# Building a two-helix binder against a BrnT family toxin

The target is a BrnT family toxin from Candidatus Blackburnbacteria.

Target sequence: MPKPVDLSTIEGFDWDEANTIHIAKHNVDPKEAEEVFFDPRYKTIDDPKHSKTEERFVVYGKTGTERLLTVVFTVRSRKFRVVSARDMNREERRLYGKET

Starting binder sequence: SDQMQFIAVKIGLDRLKNEKAKNYAEAKGTLRRLNMMEEFINQMPKEPKYLKALKKIKKFKKKYKKAVKYFKKKEALQ

Predicted starting complex, target first:
Amino acid sequence: MPKPVDLSTIEGFDWDEANTIHIAKHNVDPKEAEEVFFDPRYKTIDDPKHSKTEERFVVYGKTGTERLLTVVFTVRSRKFRVVSARDMNREERRLYGKET
Amino acid sequence: SDQMQFIAVKIGLDRLKNEKAKNYAEAKGTLRRLNMMEEFINQMPKEPKYLKALKKIKKFKKKYKKAVKYFKKKEALQ
């Protein structure tokens, strides 16, 4: 029960040019990244490498077009901010499918 | 978590209040996302917040099914 994130107060997704362009390098658009949040089978873990100043979450999930994505996001100013989104690598796909 | 997914559903539904699809791809994509939201909500307990969201999802699905049909026909004539 760490201090920071009260998910009940989240009011939107935080998209700007910086994160939109970043994920476009992996052929992911904002709506695709957001679809991962609806995947009933998604998996999430903390990202301890980046937990010093801002808690990060890693989500492995499937889009509505069956694309398998790894999405990294944080919560900032009561919004989900996607910081990275890309196709799962082989190991991530195994982890996503194994626990089903 | 279920809480995170439900919040994402609420955000998505709220944005749809003022959106209109501009073409077939947008209409089809929105209907797809509504179907994903419905699948999630149908797995939740029968509580007022989930039932309320489901009602909104079904209302938007009706709208977007019509939009998909409209744009499919319109774009087939091009």

Nothing here was measured in a laboratory: the structures and the binding outcomes alike are computed predictions.

## The charged side of helix 2 and the loop before it

The first candidate combined two changes, Glu19Leu in the loop between the binder's first two helices and Arg32Asp on helix 2. The pair was thought to leave the binder far less able to bind the target, so the starting design remained the current lead. Glu19 had formed a salt bridge with the target's Lys31, while Arg32 had paired with the target's Glu35 and packed against Gly64 and Thr65. The variant could not be placed on the target with confidence, so its new contacts are unknown. Leucine cannot pair with a lysine, and aspartate would probably repel Glu35, but the two effects cannot be separated.

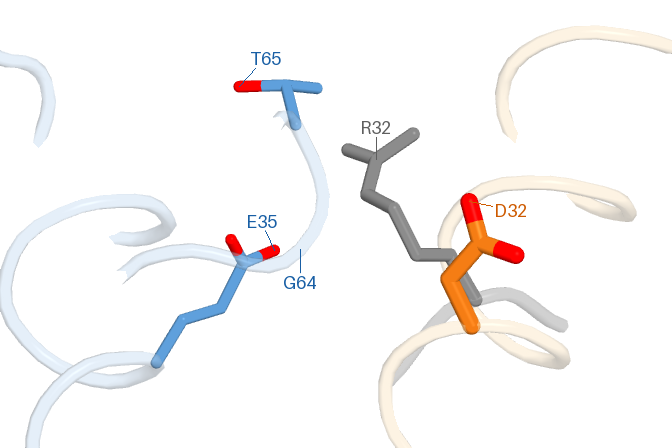
Close-up of Arg32Asp near the target's Glu35, Gly64 and Thr65, with the old side chain in gray, the new one in orange and the target's residues in blue. Each close-up shows one of several predicted models, with close polar atoms joined by dashes; the discussion ignores those that don't recur across predictions.

The next candidate carried Gly29Arg and Glu39Ala, both on helix 2. Predicted call: the pair enhances binding, and it became the current lead. Gly29 had made no steady contact with the target; Arg29 formed salt bridges with the target's Asp29 and Glu35 and lay against Lys31. Glu39 had packed on the target's Pro40, which Ala39 hardly reached. Elsewhere, the binder's Met4 moved onto Phe57 and away from Phe37 and Tyr42, and the side chain of Arg33 gained a hydrogen bond to the backbone of Lys31. A positive charge plausibly suits this acidic patch, though the gain belongs to the pair.

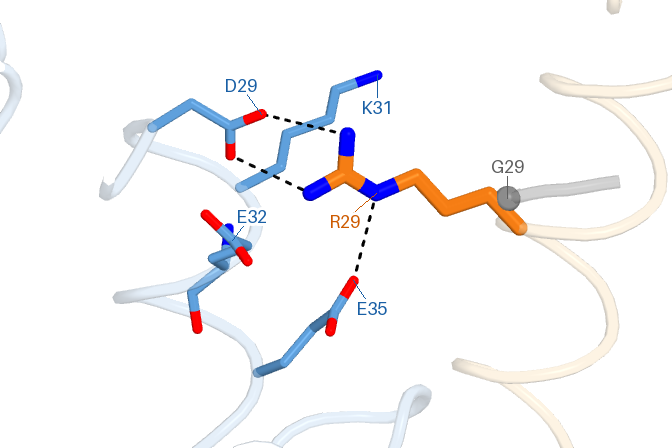
Close-up of Gly29Arg with the target's Asp29, Lys31, Glu32 and Glu35.

## The middle of helix 1 and its neighbor on helix 2

Ala8Val came next, in the middle of helix 1. Standing against the current lead, it was predicted to underperform by a wide margin, and it was dropped. Ala8 had packed on the target's Phe37. Val8 touched more of the target, reaching Phe13, Phe37, Phe38 and Phe80, but Ile7 and Ile11 of the binder both lost their contact with Phe80, and Arg29 no longer packed on Lys31. The bulkier side chain may have pushed its neighbors out of place; the added contacts alone would not suggest so large a drop.

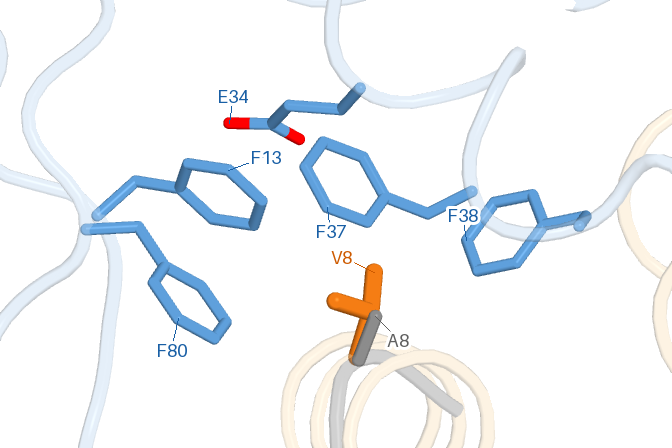
Close-up of Ala8Val with the target's Phe13, Glu34, Phe37, Phe38 and Phe80.

Arg33Leu then changed a residue on helix 2. Arg33Leu and the target: strongly unfavorable, by prediction, and the current lead stayed as it was. Arg33 had made salt bridges with the target's Glu34 and Glu35, along with a side-chain hydrogen bond to the backbone of Lys31. Leu33 only packed on Glu35 and Gly64. The binder's Arg29 also lost its salt bridge with Asp29, while Val9 and Ile11 gave up contacts with Phe38 and Phe80. The likely reason is charge: leucine cannot pair with the two glutamates.

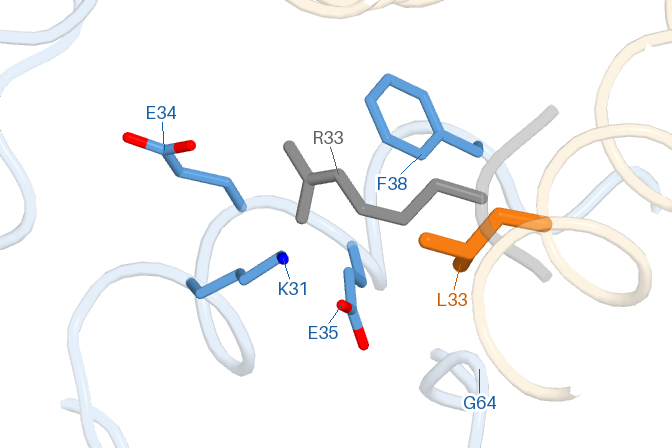
Close-up of Arg33Leu with the target's Lys31, Glu34, Glu35, Phe38 and Gly64.

## The start of helix 1, and the residues that follow it

Gln5Arg altered a residue near the start of helix 1. Its affinity for the target was estimated to be far lower than that of the current lead, which was kept. The side chain of Gln5 had hydrogen-bonded to the target's backbone at Phe37 and Asp39 and had packed on Phe37 and Tyr42. With arginine there, the model gave no trustworthy placement, so the fate of those contacts is unknown. One inference is that the larger, charged side chain does not fit where the neutral glutamine did.

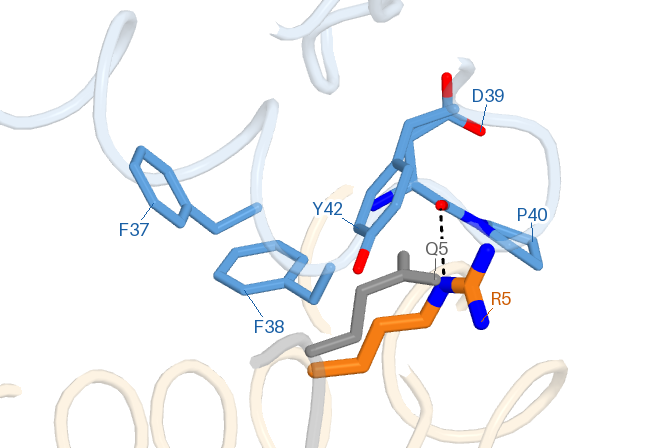
Close-up of Gln5Arg with the target's Phe37, Phe38, Asp39, Pro40 and Tyr42.

Met4Phe changed the residue beside it. Benchmarked against the current lead, it ranked higher for predicted binding and was carried forward as the new lead. Met4 had packed on the target's Leu7, Phe57, Phe73 and Phe80, and Phe4 packed on the same four. The contact list therefore does not explain the gain. An aromatic ring may simply suit a pocket lined with three phenylalanines better than methionine's flexible chain.

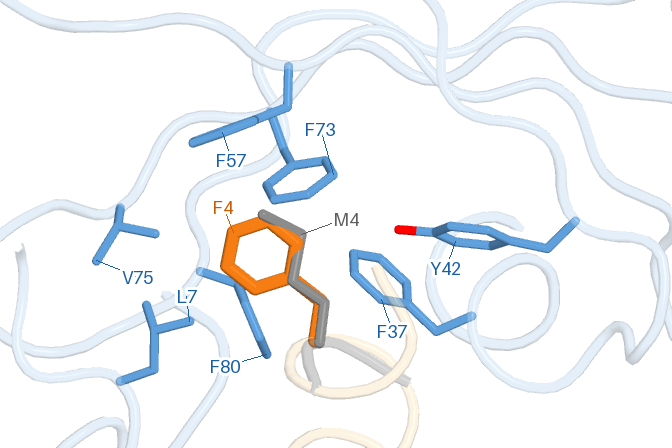
Close-up of Met4Phe with the target's Leu7, Phe37, Tyr42, Phe57, Phe73, Val75 and Phe80.

The following candidate joined Ala8Met and Ile11Tyr, both on helix 1. Together they were thought to leave the binder far less able to bind the target, and the current lead was retained. Ala8 had packed on the target's Phe13 and Phe37, and Ile11 on Glu11, Gly12, Phe13 and Phe80. No reliable position for this variant emerged, so what replaced those contacts cannot be said. Both new side chains are larger than the old ones, and crowding is a reasonable guess, but the pair does not show which change mattered more.

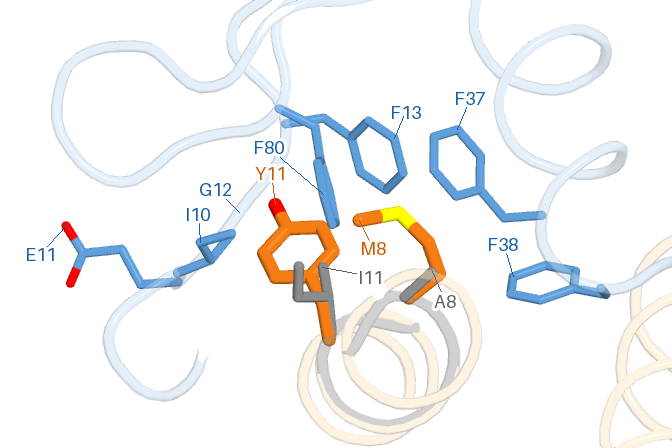
Close-up of Ile11Tyr and Ala8Met, with the variant laid onto the earlier design's pose, near the target's Ile10, Glu11, Gly12, Phe13, Phe37, Phe38 and Phe80.

Gln5Tyr returned to position 5 on helix 1. Predicted call: it sharply reduces binding, and the current lead did not change. Gln5 still held its side-chain hydrogen bonds to the target's backbone at Phe37 and Asp39, and its packing on Phe37 and Tyr42. The tyrosine variant had no dependable pose either. Tyrosine is uncharged, so charge cannot be the whole difficulty at this position; size may be the common thread with arginine.

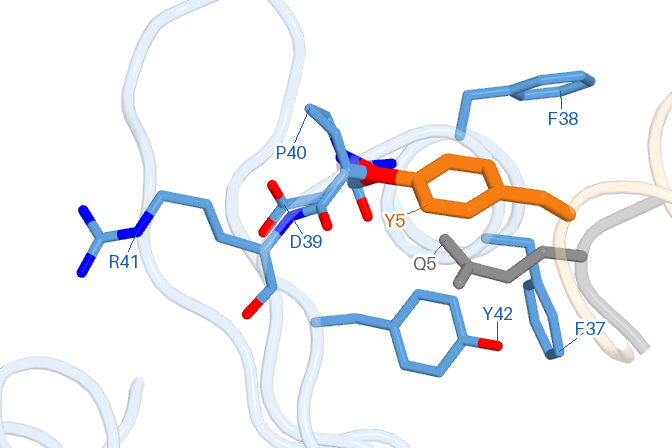
Close-up of Gln5Tyr with the target's Phe37, Phe38, Asp39, Pro40, Arg41 and Tyr42.

Ser1Tyr and Gln3Trp were tried together at the front end of the binder. Set against the current lead, the pair was predicted to fall far behind, and it was not kept. Ser1 had only grazed the target's Tyr42 and Thr44, and Tyr1 made no steady contact. Gln3 had packed on Leu7; Trp3 covered Leu7, Phe57, Val75 and Phe80. Meanwhile the binder's Phe4 lost Leu7 and Phe57, turning up against Tyr42 and Val59 instead. The large tryptophan may have taken space that Phe4 had been using, though the two changes were not tested apart.

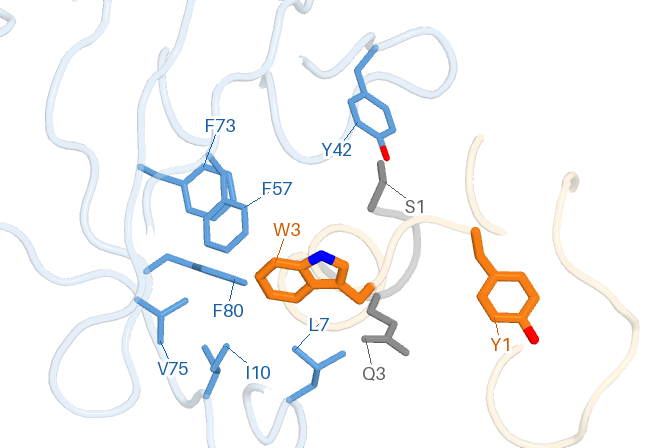
Close-up of Gln3Trp and Ser1Tyr with the target's Leu7, Ile10, Tyr42, Phe57, Phe73, Val75 and Phe80.

## Where the two helices meet the target's center

Gln3Arg on helix 1 and Met36Arg on helix 2 made up the next candidate. The pair and the target: strongly unfavorable, by prediction, so the lead was unchanged. Residue 3 packed on the target's Leu7 before and after. Met36 had packed on Phe38, Asp39 and Thr63; Arg36 kept those contacts, added Gly64, and made side-chain hydrogen bonds to the backbone of Glu35 and Lys62. However, the binder's Arg33 lost its salt bridge with Glu34 and its hydrogen bond to Lys31. Arginine is probably a poorer partner for Phe38 than methionine, but neither change can be blamed alone.

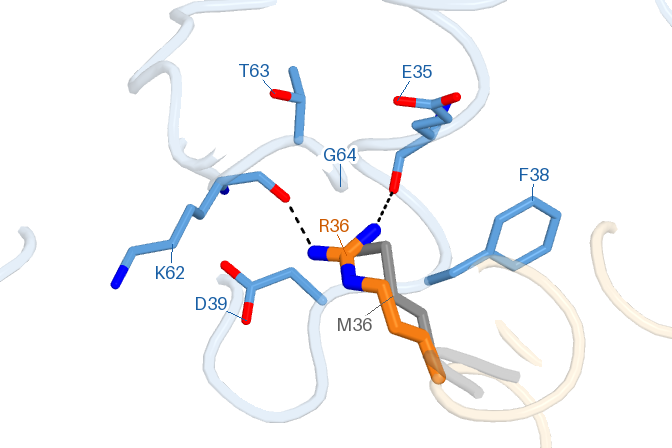
Close-up of Met36Arg with the target's Glu35, Phe38, Asp39, Lys62, Thr63 and Gly64.

Gly12Glu placed a charged side chain on helix 1. Its affinity for the target was estimated to be higher than that of the current lead, and it took over that role. Gly12 had made no steady contact. Glu12 packed on the target's Phe38, although it also sat near Glu34, which carries the same charge. The binder's Arg33 gained packing on Lys31 and Phe38, and Met36 on Glu35. The extra contacts may help, but the nearby like charge should count against the change, so the contacts explain the result only in part.

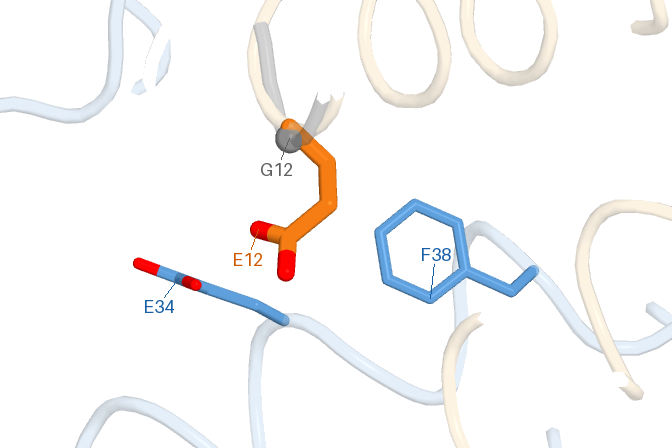
Close-up of Gly12Glu with the target's Glu34 and Phe38.

Arg29Gln and Phe40Val, both on helix 2, were then combined. Benchmarked against the current lead, the pair ranked about equally for predicted binding, and the lead was left in place. Arg29 had bridged to the target's Asp29 and Glu35 and packed on Lys31; Gln29 scarcely met Lys31 and Glu35. Phe40 had made only light contact with Phe38 and Pro40, whereas Val40 packed on both. A loss at one position may have been offset by a gain at the other, but the pair cannot confirm it.

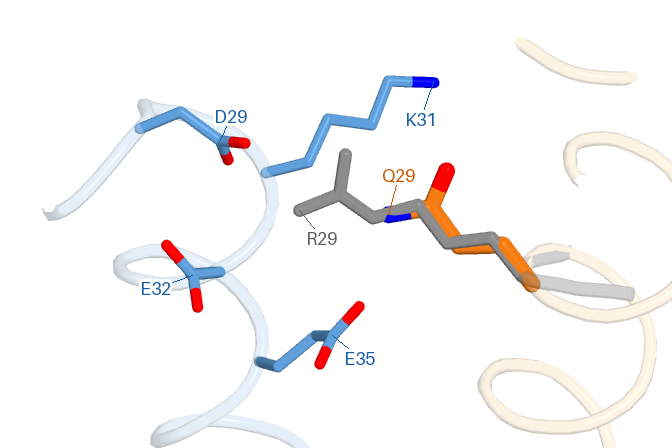
Close-up of Arg29Gln with the target's Asp29, Lys31, Glu32 and Glu35.

Ala8Met was next tried by itself on helix 1. It was thought to leave the binder far less able to bind the target, and the lead held. Ala8 had packed on the target's Phe13, Phe37 and Phe38; Met8 kept all three and added Glu34. The binder's Phe4, however, lost Phe57 and Phe73, and the side chain of Gln5 lost its hydrogen bond to the backbone of Phe37. As with valine at this position, a larger side chain appears to gain contacts of its own while disturbing its neighbors.

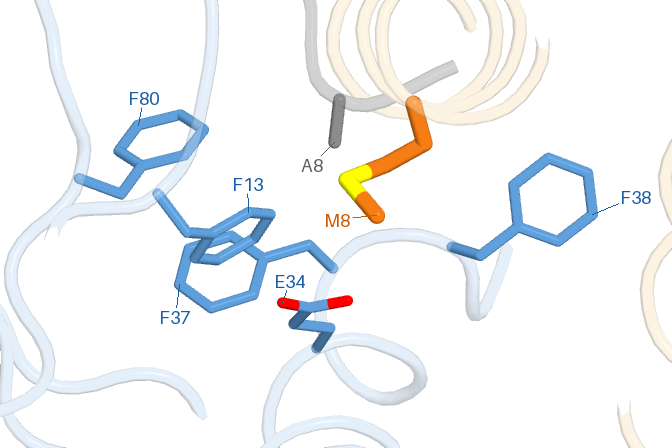
Close-up of Ala8Met with the target's Phe13, Glu34, Phe37, Phe38 and Phe80.

## Helix 1 beside Glu34, and helix 2 beside Asp29

Glu12Met revisited position 12 on helix 1. Predicted call: it reduces binding, and Glu12 stayed in the lead. Met12 still packed on the target's Phe38 and removed the like charge near Glu34, yet the binder's Met36 lost its packing on Glu35. Contact with Phe38 is therefore not enough to account for glutamate's advantage, and the listed contacts leave it largely unexplained.

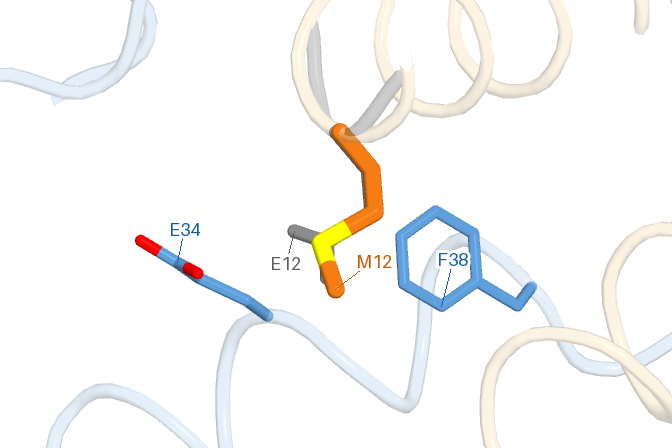
Close-up of Glu12Met with the target's Glu34 and Phe38.

Ile11Met and Arg15Ala were paired on helix 1. Standing against the current lead, the pair was predicted to underperform by a wide margin and was set aside. Ile11 had packed on the target's Glu11, Gly12, Phe13 and Phe80; Met11 kept these and added Ile10. Arg15 had formed a salt bridge with Glu34, despite lying near the like-charged Lys31, and Ala15 made no steady contact. Losing that charge pair is a plausible cause, but the methionine's share remains unknown.

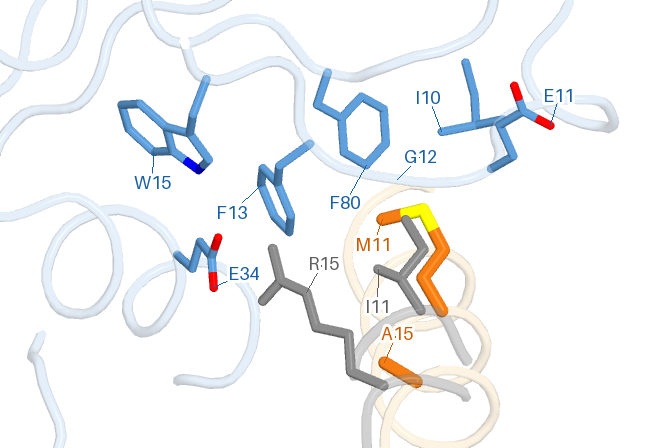
Close-up of Ile11Met and Arg15Ala with the target's Ile10, Glu11, Gly12, Phe13, Trp15, Glu34 and Phe80.

Arg29Tyr changed helix 2 at position 29. Arg29Tyr and the target: unfavorable, by prediction, so Arg29 was kept. Arg29 had made salt bridges with the target's Asp29 and Glu35 and packed on Lys31. Tyr29 held on to Glu35 through a hydrogen bond and packing, but lost the rest, and the binder's Arg33 no longer packed on Lys31 or Phe38. The missing positive charge is the likeliest reason.

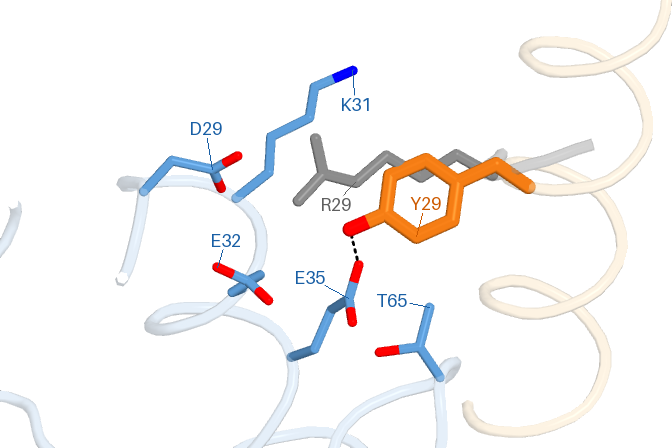
Close-up of Arg29Tyr with the target's Asp29, Lys31, Glu32, Glu35 and Thr65.

## The overall best design

The overall best design is the lead that carries Gly29Arg, Glu39Ala, Met4Phe and Gly12Glu. It is predicted to bind far better than the starting design.

Final binder sequence: SDQFQFIAVKIELDRLKNEKAKNYAEAKRTLRRLNMMEAFINQMPKEPKYLKALKKIKKFKKKYKKAVKYFKKKEALQ

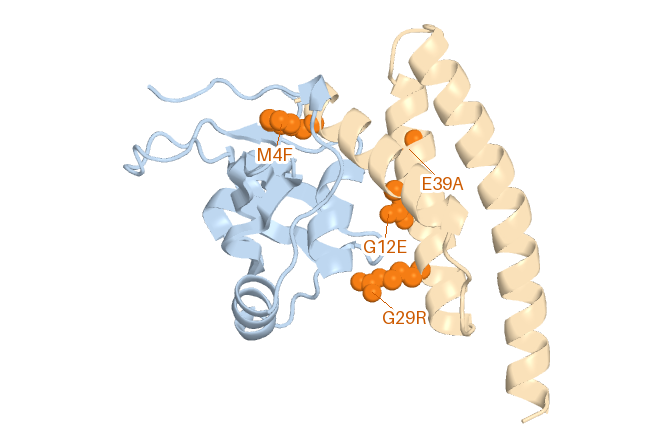
The whole final complex, with the target in pale blue, the binder in pale orange and the side chains that differ from the start as orange spheres.

## What this target wants from a binder

The predictions favor a greasy face on helix 1, fitted closely to the target's phenylalanines. Position 4 wants a large aromatic side chain: phenylalanine was preferred to methionine against Leu7, Phe57, Phe73 and Phe80. Position 8 wants to stay small, since valine and methionine each fared far worse than alanine when tried alone. Ile7 and Ile11 complete this face, although position 11 was changed only alongside other residues.

Position 5 favors glutamine, whose side chain reaches the target's backbone at Phe37 and Asp39; arginine and tyrosine both did badly there. Position 12 favors glutamate over glycine and methionine, for reasons the contacts do not settle.

On helix 2, the predictions favor positive charge facing the target's acidic residues. Arg33 pairs with Glu34 and Glu35, and leucine was a poor substitute. Arg29 pairs with Asp29 and Glu35, and tyrosine was worse; glutamine came out about even, but only together with Phe40Val. Arg15 on helix 1, which pairs with Glu34, and Met36 on helix 2, which packs on Phe38, also look worth keeping, though each was tested only in a pair.

What to avoid, on these predictions, is bulk at positions 5 and 8 and the loss of positive charge at position 33. A new side chain that touches more of the target is not necessarily an improvement: its effect on neighboring residues needs checking too.